# Redesigning an Antibody Fv Against a Helix-Turn-Helix Protein

The target is a helix-turn-helix domain-containing protein from Actinomycetes.

Target sequence: MSEAADRNPRVRLTSSSETGRAALATTDAAYYIGLAPATLKKWRVTGDGPPYVKIGTRIVYLVEDLHAWLLAHRIK

Starting design, an antibody Fv with heavy and light variable domains: VH: QVQLQQSGPELVRPGVSVKISCKGSGYNFDISLMHWVKQSHAKSLEWIGVFLVFRSKPNYNQKFKGRATMTVDKSSSTAYMELARLTSEDSAIYYCARLNMESLLEVGLSYWGQGTSVTVSS VL: DIVLTQSPASLAVSLGQRATISCRASESVNEDGDDQLNWFQQKPGQPPKLLISAASTLASGVPARFIGSGSGTDFSLNIHPVEEDDTAMYFCQQSLEYPYTFGGGTKLEIK

The two are predicted to dock like this:
Amino acid sequence: MSEAADRNPRVRLTSSSETGRAALATTDAAYYIGLAPATLKKWRVTGDGPPYVKIGTRIVYLVEDLHAWLLAHRIK
Amino acid sequence: QVQLQQSGPELVRPGVSVKISCKGSGYNFDISLMHWVKQSHAKSLEWIGVFLVFRSKPNYNQKFKGRATMTVDKSSSTAYMELARLTSEDSAIYYCARLNMESLLEVGLSYWGQGTSVTVSS
Amino acid sequence: DIVLTQSPASLAVSLGQRATISCRASESVNEDGDDQLNWFQQKPGQPPKLLISAASTLASGVPARFIGSGSGTDFSLNIHPVEEDDTAMYFCQQSLEYPYTFGGGTKLEIK
């Protein structure tokens, strides 16, 4: 496990009904927050971007975490 | 349950526009992405683009940029795709499609409208 | 754009036998171990139906006789045993980058 993985949200549930959370794969997630997919990929390595979930080989971003990340970077 | 209901068939002349609707229900429309796909008769599928409802932002396949216009009406949970300057090559079935955003493992285009047939005739 | 090449264009398979459909990508669709290659089934008069996501993950409600495999640029869909209801077009699709792209399709018939 890399240190980047330590920032991932804990995933207890895998069924869609039990998580109740919207999820997006990297390309759609980057588009959702207005960035290039390459930026999210780079940030997974550097640890700088929004949290993501890795289950086996699958990498997804929770929409609620994308929103929280945007709010945390708001400049007033 | 997630449903996508599209507008009915269109028969149009060359050079005009067509606007197709796709009404979504059973999910949070405001945080969703709506994809649009063209299927020519007996041919492979072509991605037209995606509309991000949250930011009111389209992203077009370059092949359709300048002719396709994607919009939404959030109050009615309805997405639209308008295609301008139609030719016979635009005769096809047009689909709206939505990602299964409710599954961590099955994040893919699980939900499709029934399709809208567009026939361009002289 | 990532070009997906399917083969064969059509095949006829006896009931209970194995059907194998190939999809080759013009460049890798793998990102950090995540192969962003999906498979769809389309029956006449119906929209496409997602069968497999991420190369090998079975979609909800899809029978286990559909098996996706491969990685990087080379992928396959195996159907075994083939049943009468499997008569359809099959498409691969990549979601690694926009524009999403689809393979040319494979027609499966039961003989």
């Amino acid at each position: 496990m890399s240190e980047a993985a330590d920032r991932n949200p804990r995933v207890r549930l895998t069924s869609s009904s039990e998580t109740g959370r919207a999820a997006l794969a990297t390309t759609d997630a980057a588009y959702y927050i207005g960035l290039a997919p390459a930026t999210l990929k780079k940030w997974r390595v550097t640890g700088d971007g929004p949290p993501y979930v890795k289950i086996g080989t699958r990498i997804v971003y929770l929409v609620e975490d994308l929103h929280a990340w945007l709010l945390a970077h708001r400049i007033k | 349950q997630v449903q996508l209901q599209q507008s009915g068939p269109e028969l149009v002349r060359p050079g005009v526009s067509v606007k197709i609707s796709c009404k979504g229900s059973g999910y949070n429309f405001d945080i969703s992405l709506m994809h649009w796909v063209k299927q020519s008769h007996a041919k492979s599928l072509e991605w037209i683009g995606v509309f991000l409802v949250f930011r009111s932002k389209p992203n077009y396949n370059q092949k359709f940029k300048g002719r396709a216009t994607m919009t939404v009406d959030k109050s009615s949970s309805t997405a639209y795709m308008e295609l301008a300057r139609l030719t016979s090559e635009d005769s096809a079935i047009y689909y709206c499609a939505r990602l299964n955003m409710e599954s961590l493992l099955e994040v893919g285009l699980s939900y499709w409208g029934q399709g809208t047939s567009v026939t361009v005739s002289s | 754009d990532i070009v997906l090449t399917q083969s064969p264009a059509s095949l006829a398979v006896s009931l209970g036998q194995r059907a194998t459909i190939s999809c080759r990508a013009s460049e890798s669709v793998n990102e950090d171990g995540d192969d962003q290659l999906n498979w769809f089934q389309q029956k006449p008069g119906q929209p496409p139906k997602l069968l497999i996501s991420a190369a090998s993950t079975l979609a909800s409600g899809v029978p286990a006789r559909f098996i996706g495999s491969g990685s990087g640029t080379d992928f396959s869909l195996n159907i075994h045993p083939v049943e009468e209801d499997d008569t359809a077009m099959y498409f691969c699709q990549q979601s690694l980058e926009y524009p999403y792209t689809f393979g040319g399709g494979t027609k499966l018939e039961i003989k």

Every structure and binding outcome here is computed, not measured, and none should be taken as an experimental finding. Residues are numbered sequentially along each chain. "The baseline" is the best design so far, at first the starting design.

## Light E97N

This mutation replaces Glu97 in CDR-L3 of the light chain, which only grazes the target's Thr27. If the binder undergoes E97N, its complex with the target is predicted to form about as readily as the baseline's, which stays unchanged. Asn97 grazes Thr27 in the same way. Losing the negative charge probably matters little because the side chain has no firm partner here.

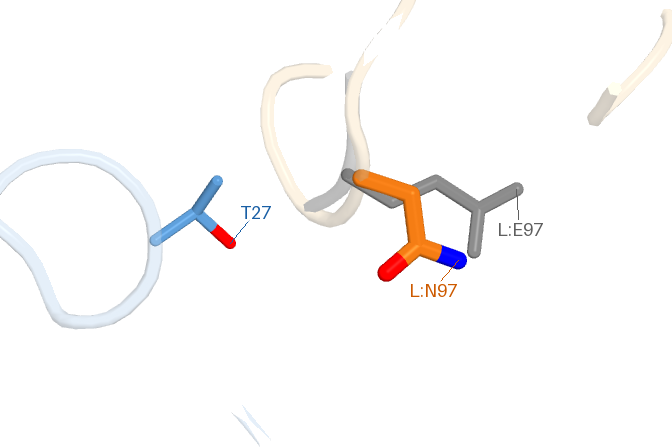
Light E97N beside the target's Thr27, with the old side chain in gray, the new one in orange and the target in blue. These views use one predicted model apiece and draw its polar contacts as dashes; a bond that most other predictions lack is treated as absent in the text.

## Heavy L104I with light E31D

Heavy Leu104, in CDR-H3, packs against the target's strand residue Ile55. Light Glu31, in CDR-L1, hydrogen-bonds to Thr26, packs on Thr26 and Lys41, and forms a salt bridge with Arg44. The double mutant is predicted to grip the target more tightly than the baseline, and both mutations are carried forward. Ile104 now packs on Val60 and Leu62, while Asp31 keeps the hydrogen bond and the salt bridge but gives up Lys41. The likely reason is that each new side chain preserves the character its site needs, greasy at 104 and acidic at 31. The pair was tried together, so neither mutation can claim the gain.

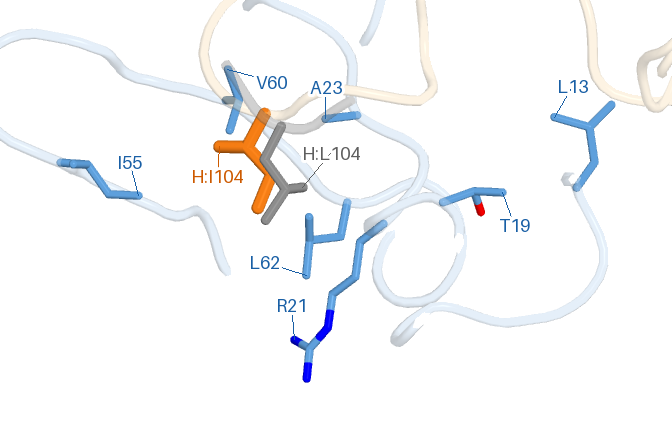
Heavy L104I near the target's Ile55, Val60 and Leu62.

## Light G33L

Gly33 lies in CDR-L1 of the light chain, with only slight contact to the target's Thr57. The G33L mutant is predicted to bind the target far less tightly than the baseline, so Gly33 stays. Leu33 does find a hydrophobic partner in Ile59, but the neighboring light Asp34 loses its salt bridge with Arg58 and its own packing on Ile59. The bulk of leucine probably costs more by disturbing that charge pair than it earns.

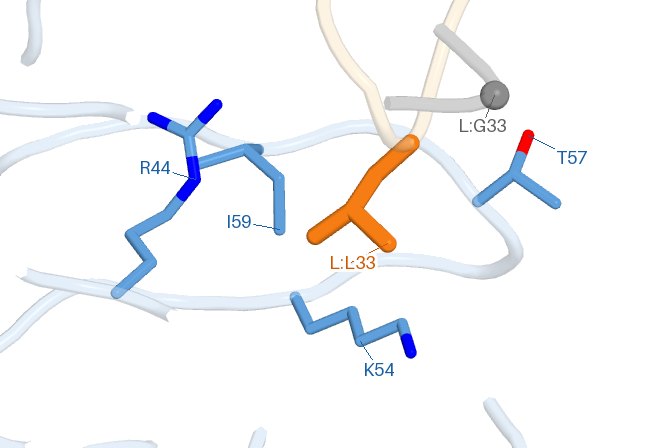
Light G33L near the target's Thr57 and Ile59.

## Heavy P58L

Heavy Pro58, in CDR-H2, lies at the edge of the target's Tyr31, a helix residue, and touches it lightly. If the binder undergoes P58L, its complex with the target is expected to form about as readily as before, and the baseline keeps proline. Leu58 makes no lasting contact. Nearby, heavy Val50 stops packing on Tyr31, and the hydrogen bonds from Arg55 to the backbone of Tyr32 and from the backbone of Lys57 to Tyr31 disappear. The contacts do not explain why such losses leave the prediction level.

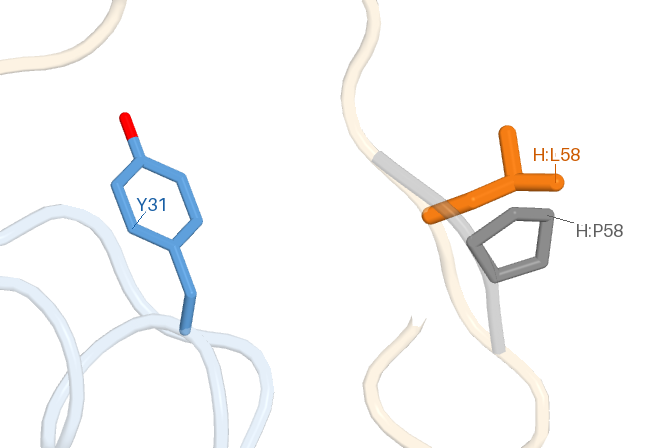
Heavy P58L beside the target's Tyr31.

## Light Y98F with light Y100F

Both tyrosines sit in CDR-L3 of the light chain and hydrogen-bond to the target's Asp28. Tyr98 also packs on Thr27 and Tyr31. The double mutant is predicted to grip the target less tightly than the baseline, and both tyrosines stay. Phe98 still packs on Thr27 and Tyr31, but both bonds to Asp28 are gone, and Phe100 merely brushes Thr27 and Asp28. Light Asp34 also loses its salt bridge with Arg58. Phenylalanine lacks the hydroxyl group that can bond to an acid, a likely cause of the drop, though the two positions cannot be judged separately.

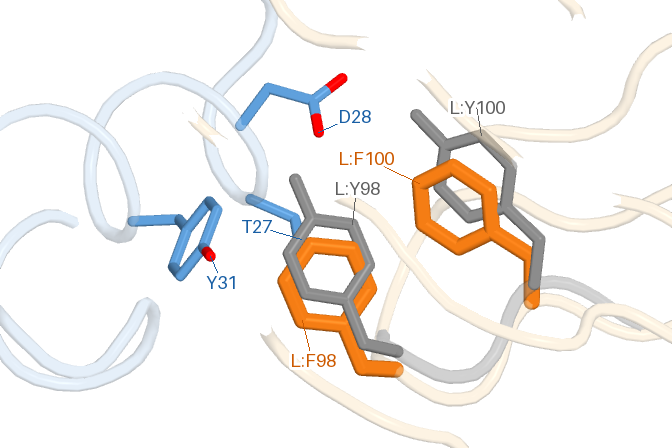
Light Y98F and Y100F around the target's Thr27, Asp28 and Tyr31.

## Heavy F54L with light D31E

Heavy Phe54, in CDR-H2, packs on the target's Tyr32 and His67. Light Asp31 bonds to and packs on Thr26, and pairs with Arg44. This double mutant is predicted to bind the target less tightly than the baseline, which keeps Phe54 and Asp31. Leu54 still reaches Tyr32 and His67, and Glu31 retains its partners while adding packing on Lys41. What disappears is at light Asp34: its salt bridge with Arg58 and its packing on Thr57 and Ile59. That lost charge pair may account for the drop, but the data do not show which mutation is responsible.

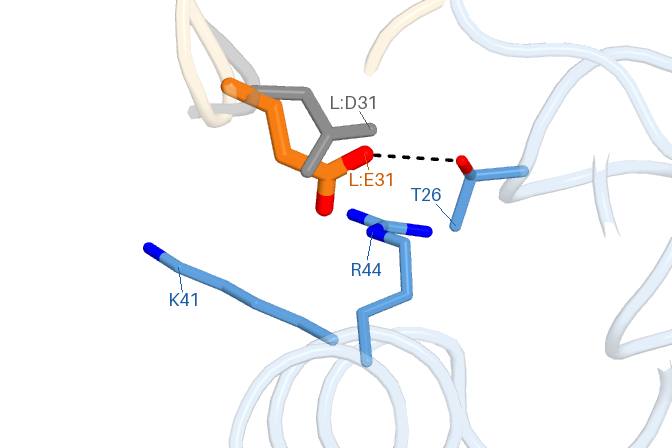
Light D31E near the target's Thr26, Lys41 and Arg44.

## Light Y98H

Light Tyr98 is now changed alone, from the same packing on Thr27 and Tyr31 and the same hydrogen bond to Asp28. If the binder undergoes Y98H, its complex with the target is predicted to form less readily, and tyrosine stays. His98 keeps every one of those contacts, so they do not explain the result. Histidine's smaller, more polar ring may simply be a poorer match for this surface.

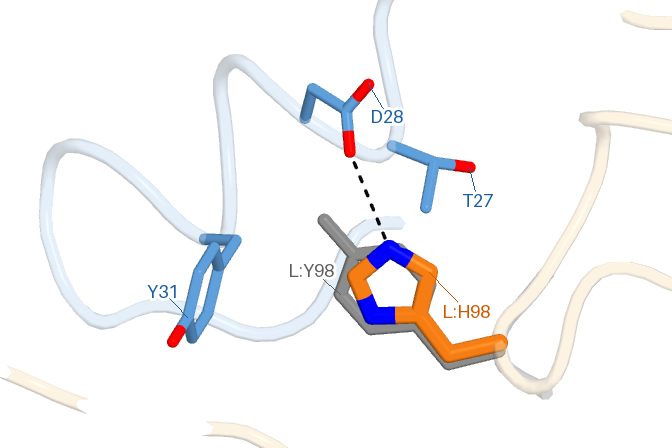
Light Y98H beside the target's Thr27, Asp28 and Tyr31.

## Heavy R55K

Heavy Arg55, in CDR-H2, uses its side chain to hydrogen-bond to the backbone of the target's Tyr32. The R55K mutant is modelled as gripping the target about as tightly as the baseline, which keeps arginine. Lys55 has only loose contact with Tyr32, Ile33 and Gly34, and the hydrogen bond is gone. Lysine preserves the positive charge, and the lost bond probably contributes little on its own.

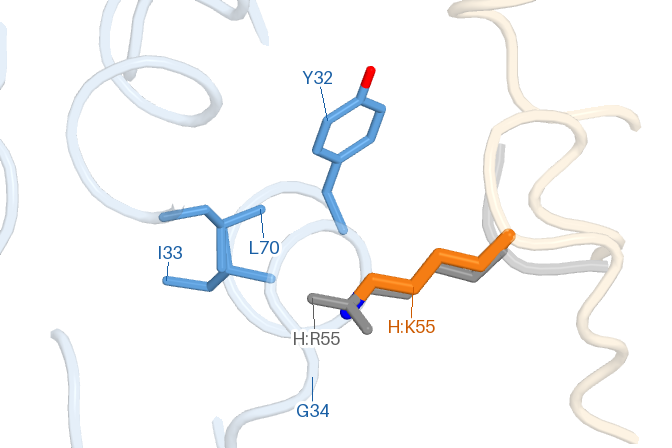
Heavy R55K near the target's Tyr32, Ile33 and Gly34.

## Light L96E

Light Leu96, in CDR-L3, is held to the target's Thr27 by a hydrogen bond from its backbone, while its side chain has no listed partner. The L96E mutant is predicted to bind the target more tightly than the baseline, and Glu96 is carried forward. The backbone bond survives, and the new side chain forms a salt bridge with Lys41. Placing a negative charge near this lysine is the likely source of the gain.

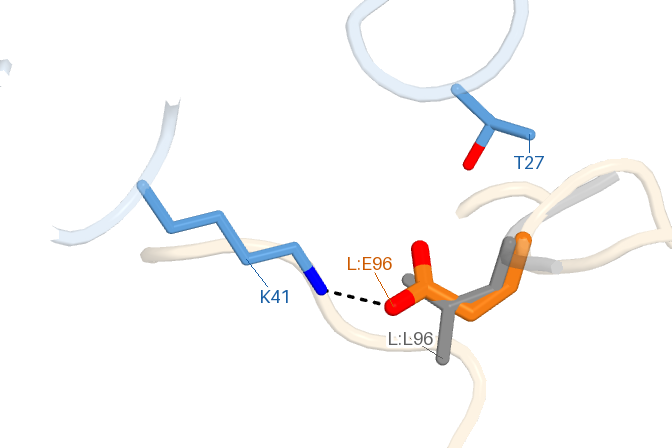
Light L96E near the target's Thr27 and Lys41.

## Heavy N59W

Heavy Asn59, in CDR-H2, packs on the target's Tyr31 and also bonds to it through its backbone. If the binder undergoes N59W, its complex with the target is predicted to form more readily, and Trp59 joins the baseline. Trp59 packs on Tyr31 without the backbone bond. Around it, Val50 leaves Tyr31, Leu52 leaves Tyr32 and Lys57 loses its backbone bond, while Arg55 gains a bond to the backbone of Tyr31 and packs on Gly34. The broad aromatic surface of tryptophan probably suits Tyr31 well enough to outweigh the losses.

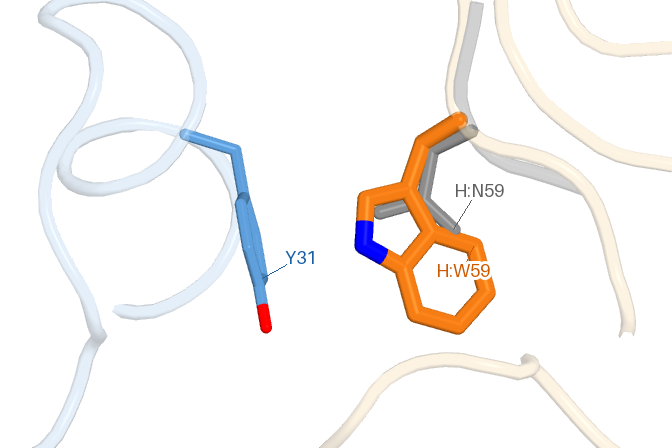
Heavy N59W against the target's Tyr31.

## Light E97Q

Light Glu97 still has only a glancing contact with the target's Thr27. The E97Q mutant is predicted to grip the target about as tightly as the baseline, which keeps glutamate. Gln97 sits much as Glu97 did. As with asparagine, removing the charge seems to cost little where nothing pairs with it.

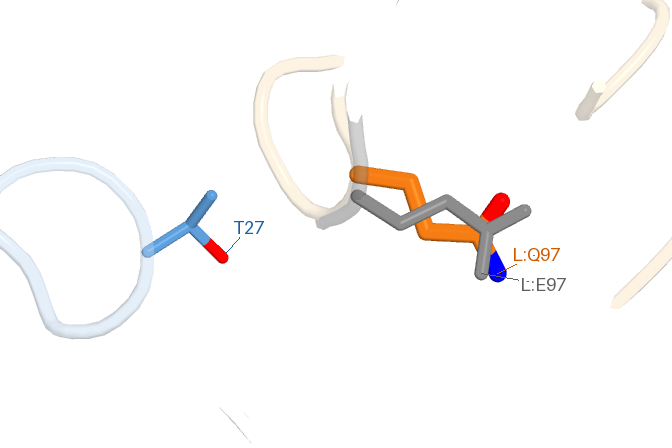
Light E97Q beside the target's Thr27.

## Heavy I104M with light D32S

Heavy Ile104 packs on the target's Leu62, and light Asp32, in CDR-L1, forms a salt bridge with Arg44. This double mutant is predicted to bind the target about as tightly as the baseline, so neither mutation is kept. Met104 spreads over Ile55, Val60 and Leu62, and Ser32 hydrogen-bonds to Arg44. Both sites keep a suitable kind of contact, which may be why the prediction holds level, although a gain at one could also hide a loss at the other.

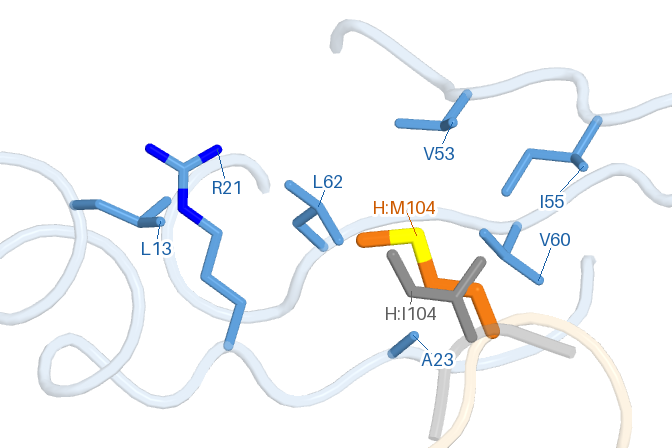
Heavy I104M near the target's Ile55, Val60 and Leu62.

## Light D32G

Light Asp32 is changed alone here, from the same salt bridge with Arg44. If the binder undergoes D32G, its complex with the target is expected to form about as readily, and aspartate stays. Gly32 only skims Arg44 and Ile59, and light Asp31 loses its salt bridge with Arg44 too. In exchange, new backbone hydrogen bonds appear from Asp31 to Arg44, from light Asp34 to Thr57 and from heavy Ile104 to Arg58. These may offset the lost charge pairs.

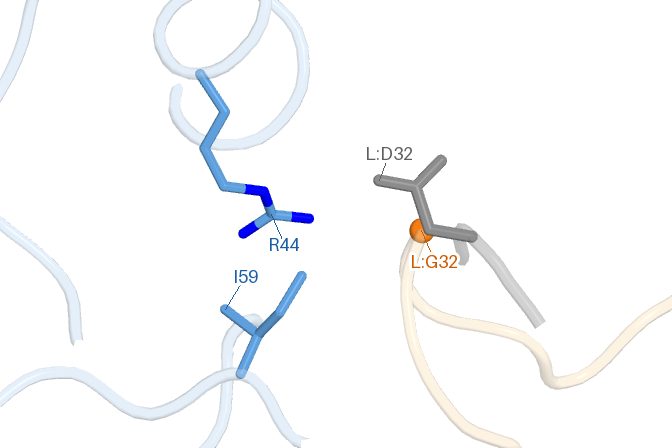
Light D32G near the target's Arg44 and Ile59.

## Heavy F54Q with light G33A

Heavy Phe54 now packs on the target's Tyr32, His67 and Leu70, while light Gly33 lightly touches Thr57. The double mutant is predicted to grip the target far less tightly than the baseline, which keeps both residues. Gln54 swaps all that packing for a hydrogen bond to Tyr32, and Ala33 packs on Ile59. A polar side chain is probably a poor substitute for an aromatic one on this largely hydrophobic patch, but the share owed to Ala33 is unknown.

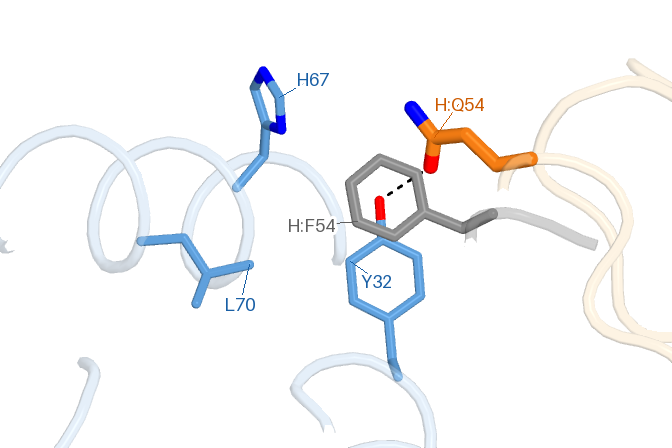
Heavy F54Q near the target's Tyr32, His67 and Leu70.

## Heavy N28T

Heavy Asn28, in CDR-H1, has no lasting contact with the target. The N28T mutant is predicted to bind the target about as tightly as the baseline, which keeps asparagine. Thr28 makes no lasting contact either, so a swap between two small polar residues has little to act on.

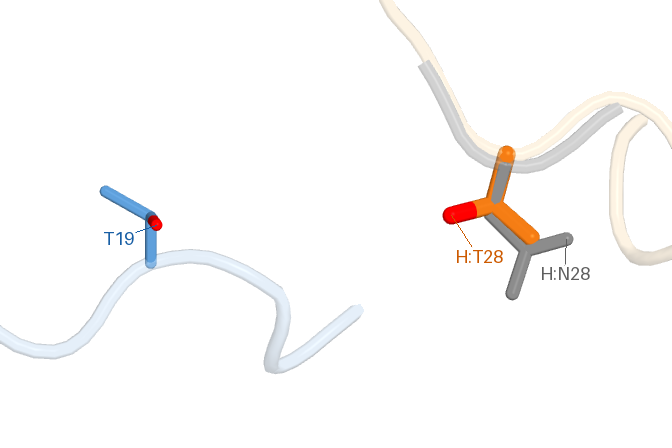
Heavy N28T, with the target's Thr19 nearby.

## The final design

The best design is the baseline that emerged from heavy N59W. It carries heavy L104I and N59W with light E31D and L96E, and is predicted to bind far better than the starting design.

Final design, heavy and light variable domains: VH: QVQLQQSGPELVRPGVSVKISCKGSGYNFDISLMHWVKQSHAKSLEWIGVFLVFRSKPWYNQKFKGRATMTVDKSSSTAYMELARLTSEDSAIYYCARLNMESILEVGLSYWGQGTSVTVSS VL: DIVLTQSPASLAVSLGQRATISCRASESVNDDGDDQLNWFQQKPGQPPKLLISAASTLASGVPARFIGSGSGTDFSLNIHPVEEDDTAMYFCQQSEEYPYTFGGGTKLEIK

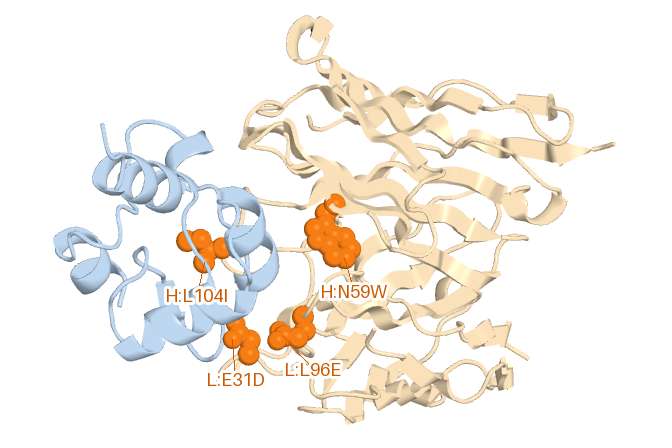
The whole final complex, with the target in pale blue, the binder in pale orange and the side chains that differ from the start as orange spheres.

## What this target wants from a binder

The predictions favor matching the target's charges. Light Glu96 answers Lys41, and an acid at light 31 can pair with Arg44. Light Asp34, never itself mutated, pairs with Arg58, and that pair is missing in several weaker mutants. Light 98 favors tyrosine over histidine, and tyrosines at 98 and 100 together outdo two phenylalanines, consistent with a need to bond to Asp28.

On the heavy chain, position 59 favors a broad aromatic against Tyr31. Position 54 appears to want phenylalanine over Tyr32 and His67, though both alternatives were tested alongside another mutation. Position 104 accepts greasy side chains near Ile55, Val60 and Leu62.

The clearest thing to avoid is bulk at light 33, where leucine is predicted to be very costly; alanine is suspect but was never tested alone. Heavy 28, 55 and 58 and light 32 and 97 tolerate the changes tried, so they offer freedom rather than obvious gains.